User: The target is the outer-membrane lipoprotein carrier protein from Shigella flexneri.

Target sequence: DAASDLKSRLDKVSSFHASFTQKVTDGSGAAVQEGQGDLWVKRPNLFNWHMTQPDESILVSDGKTLWFYNPFVEQATATWLKDATGNTPFMLIARNQSSDWQQYNIKQNGDDFVLTPKASNGNLKQFTINVGRDGTIHQFSAVEQDDQRSSYQLKSQQNGAVDAAKFTFTPPQGVTVDDQRK

Starting binder: EPDYNRPFTYEDYREIKKLQIALRVLLRRMRESGGNDPDDQRELRRLERRLEDMKEYYRRRRQ

Structure prediction before any mutation:
């Protein structure tokens, strides 16, 4: 079925780096942001998503701890990866967990997958992804409950080994840690 | 008064990103219009205050 095909395609590449551009539109369709960043993945459970422009933000899994960090707040947050849900586009793609995909109704047309949540109480209305049979991710997007759409165009996907340092997060000097791991 | 014991969540992280987007859109509009519209100036102060409140909330939570 579509969920199995999506998971199978994403599993074709166990380790990769891609750069991306981001476009954000509001509910009227007006462009409100253009951004860029990088995504590193090593399956299972290792990933680094780093938005560099216009405002920096970082999401890193070292396999057990999920770190998120926005320099504006001068604080990094540590949570257990096992407690995280697939409630962001990057986490859905990077985790590629059957239990996450099972939370969605999935319609497939070729390489295009459109996912709508089964429950209406989450933050996403829709997630879409274009991913080829060879595991190449071309584009993905998410629509949130306020109708804001974030679209990501992946560029320069480079399959193969990724430096293990990409999956370690060290809080910068002056940054406190909000450790929520219990 | 804000609850400084409430953990900072991913939802707060998303709120900061949305405020940063809104601020950037407003600043672009003000630059294009010359920056003299009182409604834009009021909205600018509101957005800057909201962002600073979230940063202050974080800072005070750790005290």
């Amino acid at each position: 079925d579509a969920a199995s095909d999506l998971k199978s395609r994403l599993d074709k590449v166990s380790s990769f780096h891609a750069s991306f551009t981001q476009k954000v539109t509001d509910g009227s369709g007006a462009a409100v942001q253009e951004g860029q960043g990088d995504l590193w993945v090593k399956r299972p459970n290792l990933f680094n998503w780093h938005m560099t422009q216009p405002d920096e933000s970082i999401l890193v899994s070292d396999g057990k701890t999920l770190w998120f960090y926005n320099p504006f707040v001068e604080q990094a947050t540590a949570t257990w990866l096992k407690d995280a849900t697939g409630n962001t586009p990057f986490m859905l793609i990077a985790r590629n967990q059957s239990s996450d995909w099972q939370q969605y109704n999935i319609k497939q047309n070729g390489d295009d997958f459109v996912l709508t949540p089964k429950a209406s109480n989450g933050n996403l209305k829709q997630f879409t992804i274009n991913v080829g049979r060879d595991g190449t991710i071309h584009q993905f997007s998410a629509v949130e409950q306020d109708d804001q759409r974030s679209s990501y165009q992946l560029k320069s996907q480079q399959n193969g080994a990724v430096d293990a340092a990409k999956f370690t997060f060290t809080p910068p000097q002056g940054v406190t840690v909000d450790d929520q791991r219990k | 008064e804000p609850d400084y014991n409430r953990p900072f969540t991913y939802e707060d992280y998303r709120e900061i990103k949305k405020l940063q987007i809104a601020l950037r859109v407003l600043l672009r509009r003000m630059r294009e219009s010359g920056g003299n519209d009182p409604d834009d100036q009021r909205e600018l102060r509101r957005l800057e205050r909201r962002l600073e409140d979230m940063k202050e909330y974080y800072r005070r939570r750790r005290q």

Advisor: Every structure here is predicted, and each binding outcome is computed from the modelled interface rather than measured.

User: What does I16S do in the first round?

Advisor: I16S is computed to be favorable and gives a new running best. Binder I16 rests against target V73, whereas S16 hydrogen-bonds to target N70. That bond may help, as may the contacts binder Y10 gains with target L59, T88 and M91.

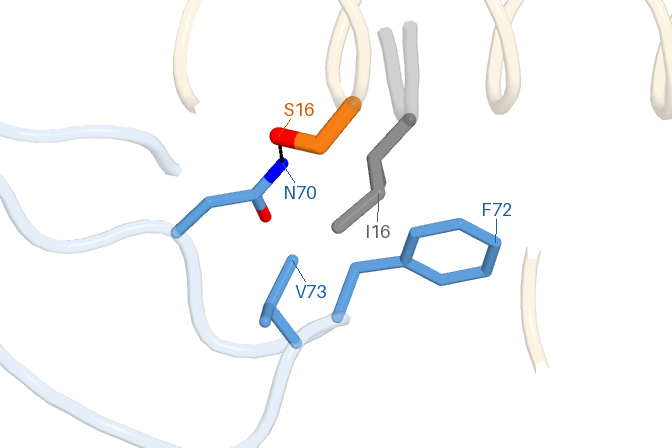
I16S beside target N70, F72 and V73, with the old side chain gray, the new one orange and target residues blue. Throughout, dashed lines are the polar contacts of just the one model drawn; only those that persist from model to model count as bonds in the text.

User: What about F8Y, Y13N, I21Y and R24V together?

Advisor: They are computed to be strongly unfavorable. Beforehand, binder F8 and Y13 lie against target F68, binder I21 covers target V32 and Q33, and binder R24 pairs with target D55. The variant cannot be placed reliably, so its contacts are unknown and no single mutation takes the blame.

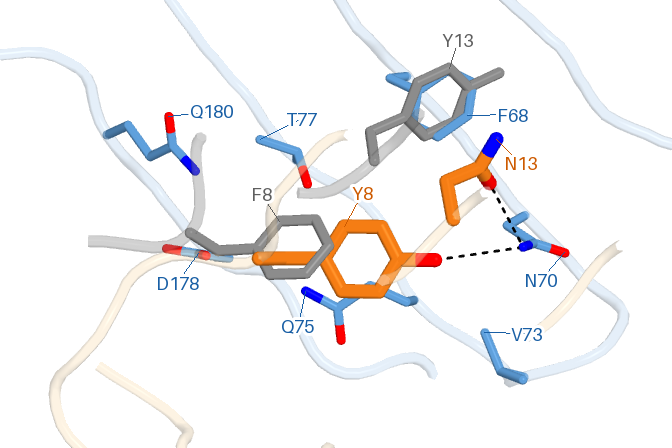
F8Y and Y13N near target F68, N70, V73 and Q180.

User: And K55N?

Advisor: This mutation is also computed to be strongly unfavorable. Binder K55, on helix 2, forms a salt bridge with target E74. Losing the charge may be the cause, but the variant has no dependable pose to confirm it.

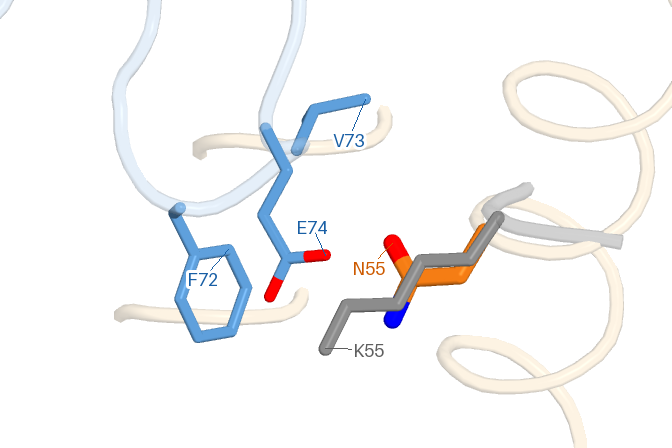
K55N laid onto the earlier pose, with target F72, V73 and E74.

User: How do E11Q and L51V fare?

Advisor: The pair is computed to be favorable and joins the running best. Binder E11 only grazes target N123, and Q11 has no lasting partner. Binder V51 touches target F72, as leucine does. Elsewhere, binder Q20 moves its hydrogen bond from target N70 to D55. These contacts do not clearly explain the gain.

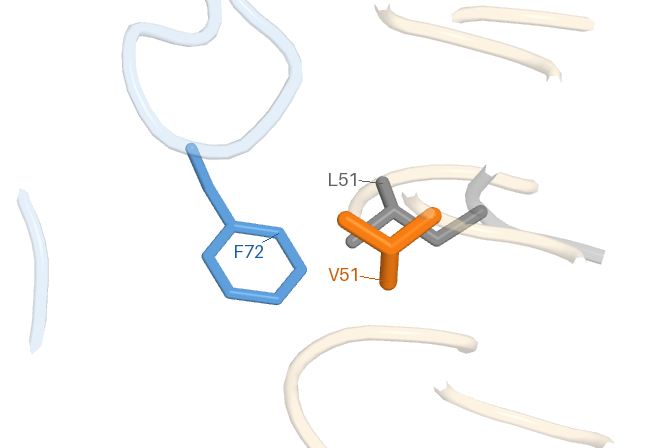
L51V beside target F72.

User: What happens with R6K, Q11E, K17E and V25P?

Advisor: The set is computed to be highly unfavorable. Binder position 6 stays free, and E11 only brushes the target. Binder position 17 loses its hydrogen bond to target S57, and P25 keeps little of valine's contact with target V32. Proline, lacking a backbone amide hydrogen, may disturb helix 1, though its effect is not isolated.

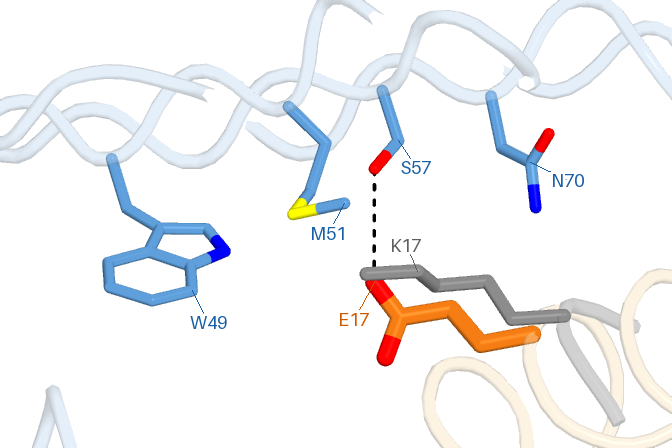
K17E among target W49, M51, S57 and N70.

User: And K17E alone?

Advisor: It is computed to be roughly neutral, so the running best keeps K17. Either side chain hydrogen-bonds to target S57, whose hydroxyl can both donate and accept. The previous round's loss therefore probably involves the other mutations.

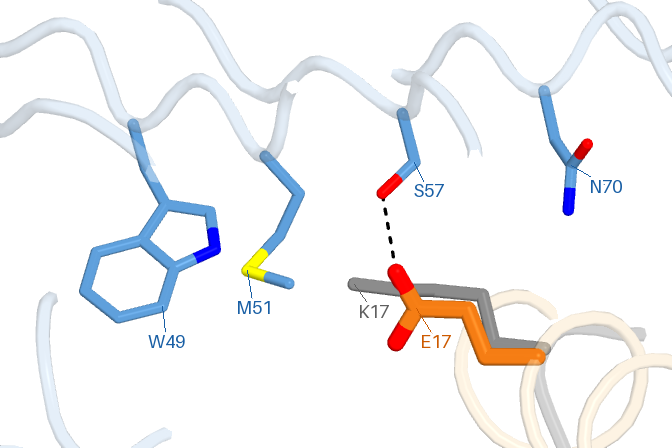
K17E alone, with target W49, M51, S57 and N70.

User: What does D53E do?

Advisor: Its computed effect is negligible, and D53 stays. Neither acid at this helix 2 position makes a persistent contact with the target.

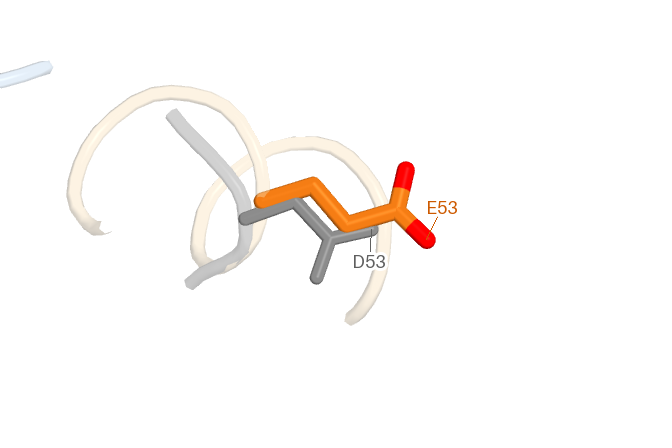
D53E, with no target residue near enough to draw.

User: How about Y13F, S16I, K17E and V51T?

Advisor: Together they are computed to be favorable, and all four enter the running best. Binder F13 gives up tyrosine's hydrogen bond to the target I58 backbone, but keeps target S57, F68, Y69 and N70 and adds L59 and Q75. Binder I16 replaces serine's hydrogen bond with packing across target N70, V73 and Q75. Binder E17 still bonds to target S57, and binder T51 still meets target F72. Broader packing may outweigh the lost bonds, but the credit belongs to the group.

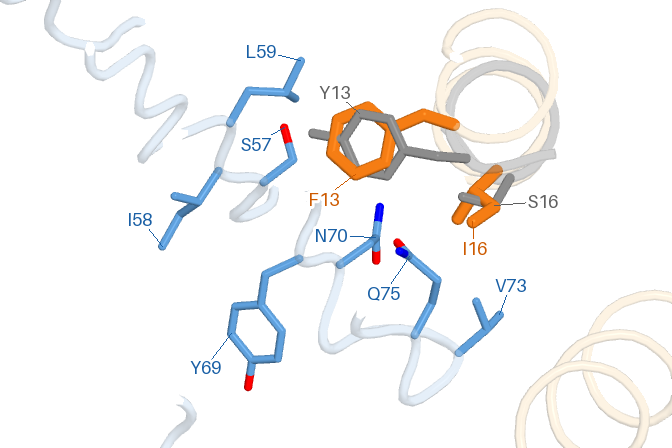
Y13F and S16I with target S57, I58, L59, N70, V73 and Q75.

User: What comes of F8K?

Advisor: F8K is computed to be strongly unfavorable. Binder F8, in the loop before helix 1, nestles against target F68, Q75 and T77. K8 keeps the backbone hydrogen bond to target Q180 and gains a salt bridge to target D178, but leaves that patch. A charge pair apparently cannot replace the ring's packing.

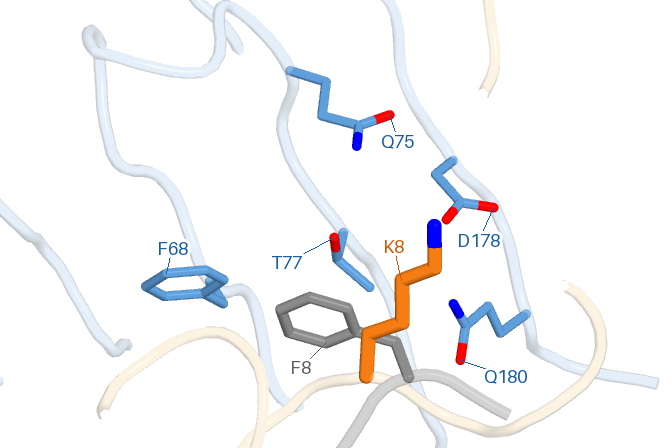
F8K with target F68, Q75, T77, D178 and Q180.

User: And F8S with Y58S?

Advisor: This round is computed to be unfavorable by a wide margin. Binder S8 holds none of F8's contacts. Binder Y58 lies on target V73 and Q75, while S58 merely skims target Q75 and T176. The pose shifts, plausibly because serines cannot fill the space of two rings.

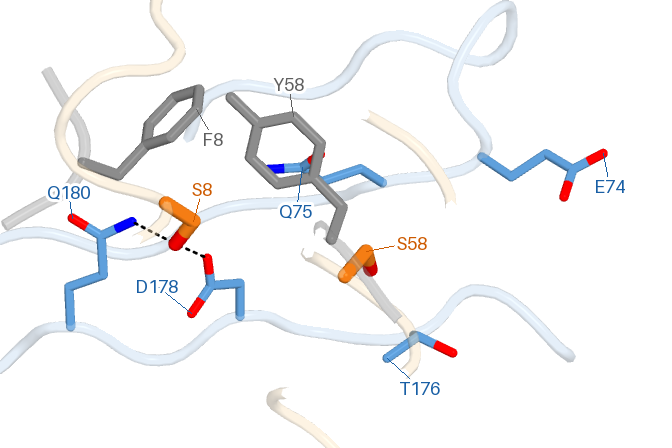
F8S and Y58S near target Q75, T176 and Q180, with the old binder laid onto the new pose.

User: What about R14M and Y58Q?

Advisor: They are computed to be very unfavorable. Binder R14 has a salt bridge to target E144 and a hydrogen bond to target Q148; M14 instead leans on target T88. Binder Q58 loses the tyrosine's hold on target V73 and Q75. Either loss could matter.

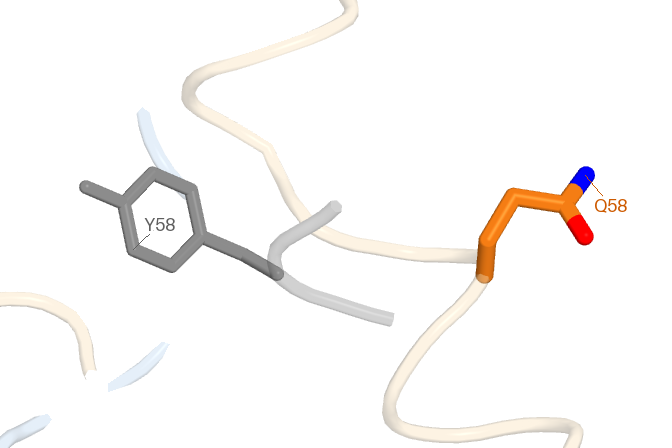
Y58Q, with the old binder laid onto the new pose and no target residue near enough to draw.

User: How does R62N compare?

Advisor: It is computed to be unfavorable. Binder R62, at the end of helix 2, hydrogen-bonds to target T176 and the E74 backbone, and runs along target T176, V177 and D178. N62 retains only the T176 bond and D178 contact, suggesting that arginine's reach is useful.

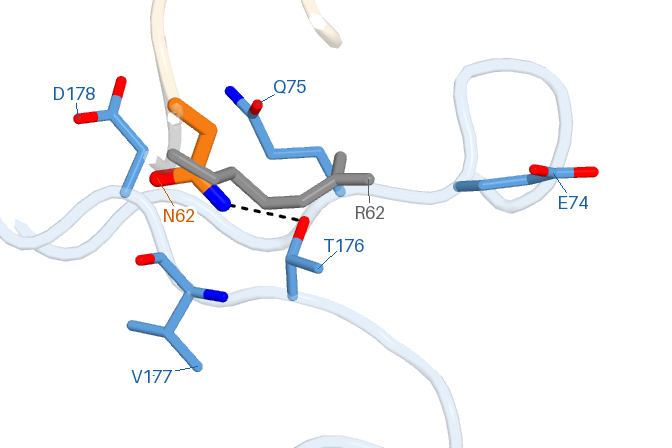
R62N with target E74, T176, V177 and D178.

User: What does F8S do by itself?

Advisor: Even alone, it is computed to be strongly unfavorable. The packing against target F68, Q75 and T77 and the backbone bond to target Q180 disappear, and the pose again shifts. Taken with F8K, this suggests that the ring anchors the binder's loop. The separate cost of Y58S remains unknown.

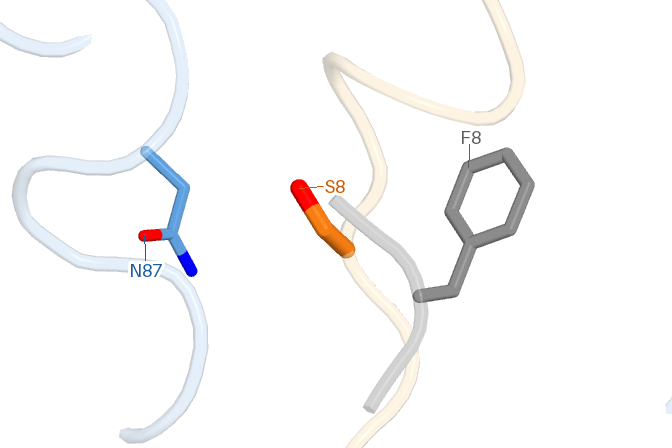
F8S near target N87, with the old binder laid onto the new pose.

User: And R6Y with R24I?

Advisor: The combination is computed to be highly unfavorable. Binder position 6 hardly reaches target Q180 either way. Binder I24 touches target P54 and D55 but cannot form arginine's salt bridge to D55, and binder I21 and V25 lose target V32. The missing bridge is a likely contributor, though not an isolated one.

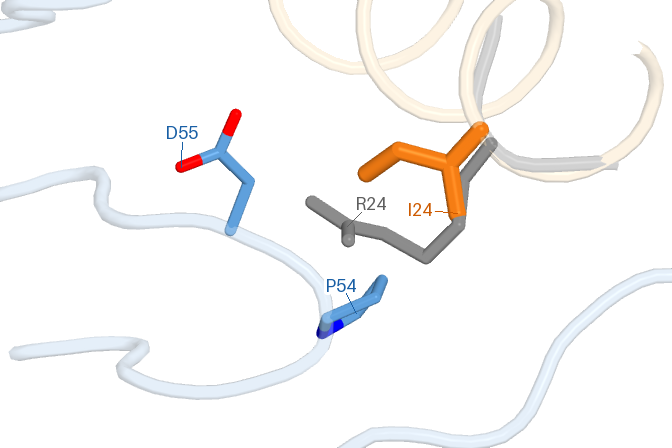
R24I beside target P54 and D55, with the old binder laid onto the new pose.

User: What is the result of I21H?

Advisor: I21H is computed to be unfavorable. Like isoleucine, binder H21 sits against target V32 and Q33, and it adds hydrogen bonds to Q33 and the V32 backbone. However, binder V25 loses target V32. The new bonds may not repay that loss and the cost of partly burying a polar ring.

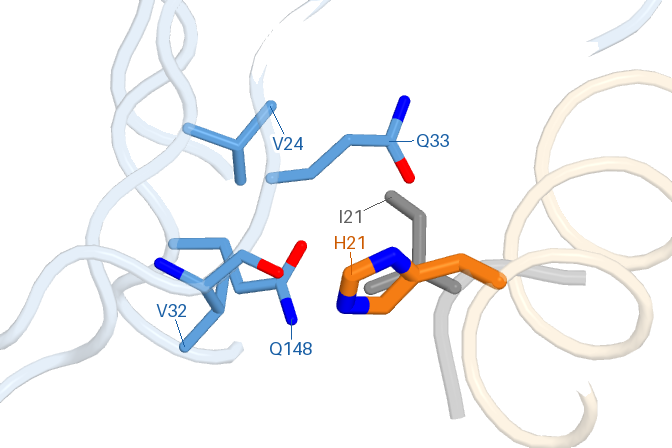
I21H among target V24, V32, Q33 and Q148.

User: How do R6M and R61S turn out?

Advisor: These mutations are computed to be strongly unfavorable. Binder position 6 gives up only a faint touch on target Q180. Binder R61 forms a salt bridge with target D178, which S61 scarcely reaches, and binder F8, F13 and I16 all lose target Q75. The contacts point toward position 61 without proving it responsible.

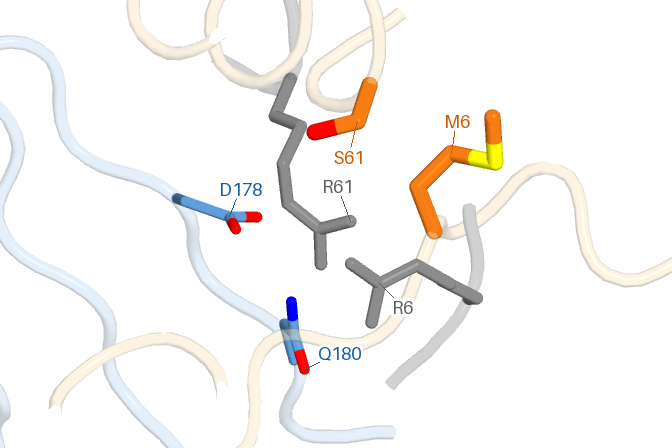
R61S and R6M with target D178 and Q180.

User: What about I16W?

Advisor: Tryptophan here is computed to be very unfavorable. Binder I16 fits against target N70, V73 and Q75, whereas W16 meets target F72 and V73. Binder F8 and F13 lose target Q75, and binder L19 loses target F72. A site that accepts serine or isoleucine may be too tight for so large a ring.

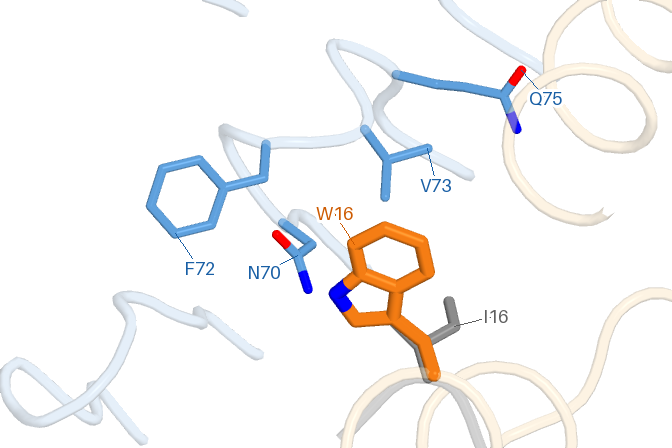
I16W with target N70, F72, V73 and Q75.

User: And F13Y with Y58R?

Advisor: The pair is computed to be strongly unfavorable. Binder Y13 hydrogen-bonds to target T77 but keeps only target F68 among phenylalanine's partners, and binder F8 loses both F68 and T77. Binder R58 still lies on target V73 and Q75. Earlier running bests accommodate Y13, so the cause may be R58 or the combination in this background.

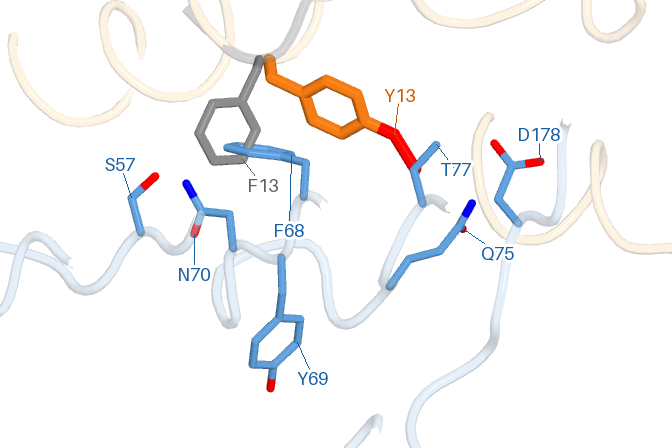
F13Y with target S57, F68, Y69, N70, Q75 and T77.

User: Which design is best overall, and what does this target want?

Advisor: The running best from round eight leads, with predicted binding far better than the start. It carries E11Q, Y13F, K17E and L51T, with isoleucine back at position 16.

Final binder: EPDYNRPFTYQDFREIEKLQIALRVLLRRMRESGGNDPDDQRELRRLERRTEDMKEYYRRRRQ

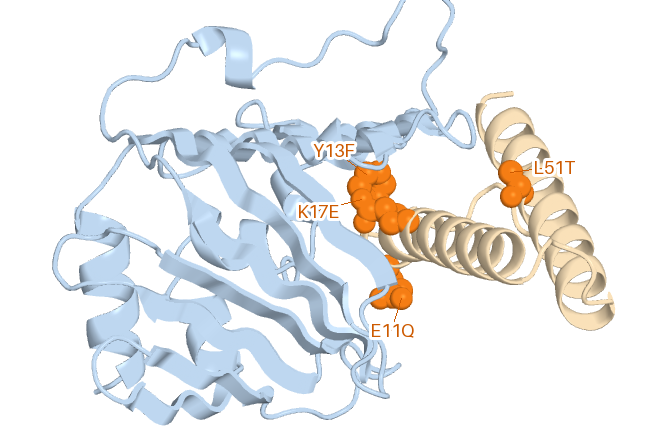
The whole final complex, with the target pale blue, the binder pale orange and side chains that differ from the start as orange spheres.

The predictions favor a hydrophobic center on the binder, set against target L59, F68, N70, V73, Q75 and T77. Phenylalanine at binder position 8 has the clearest support. F13 and I16 do well as part of a group, although serine at 16 is preferred in the starting background. Binder I21 suits target V32 and Q33, and Y58 appears worth keeping, though it is never changed alone.

Around that center, the predictions favor long, positive binder side chains facing target acids: R14 and K18 toward E144, R24 toward D55, and R61 and R62 toward D178. Of these, only R62 is tested alone. Binder K55 is also preferred over asparagine, though in the final model it rests on target V73 without the E74 salt bridge. Binder position 17 tolerates either charge, and 53 either acid.

The predictions argue against a small or charged residue at binder position 8, great bulk at 16, histidine at 21, removing those positive charges and, less certainly, proline in helix 1. In these models, an added hydrogen bond or salt bridge often fails to make up for lost packing.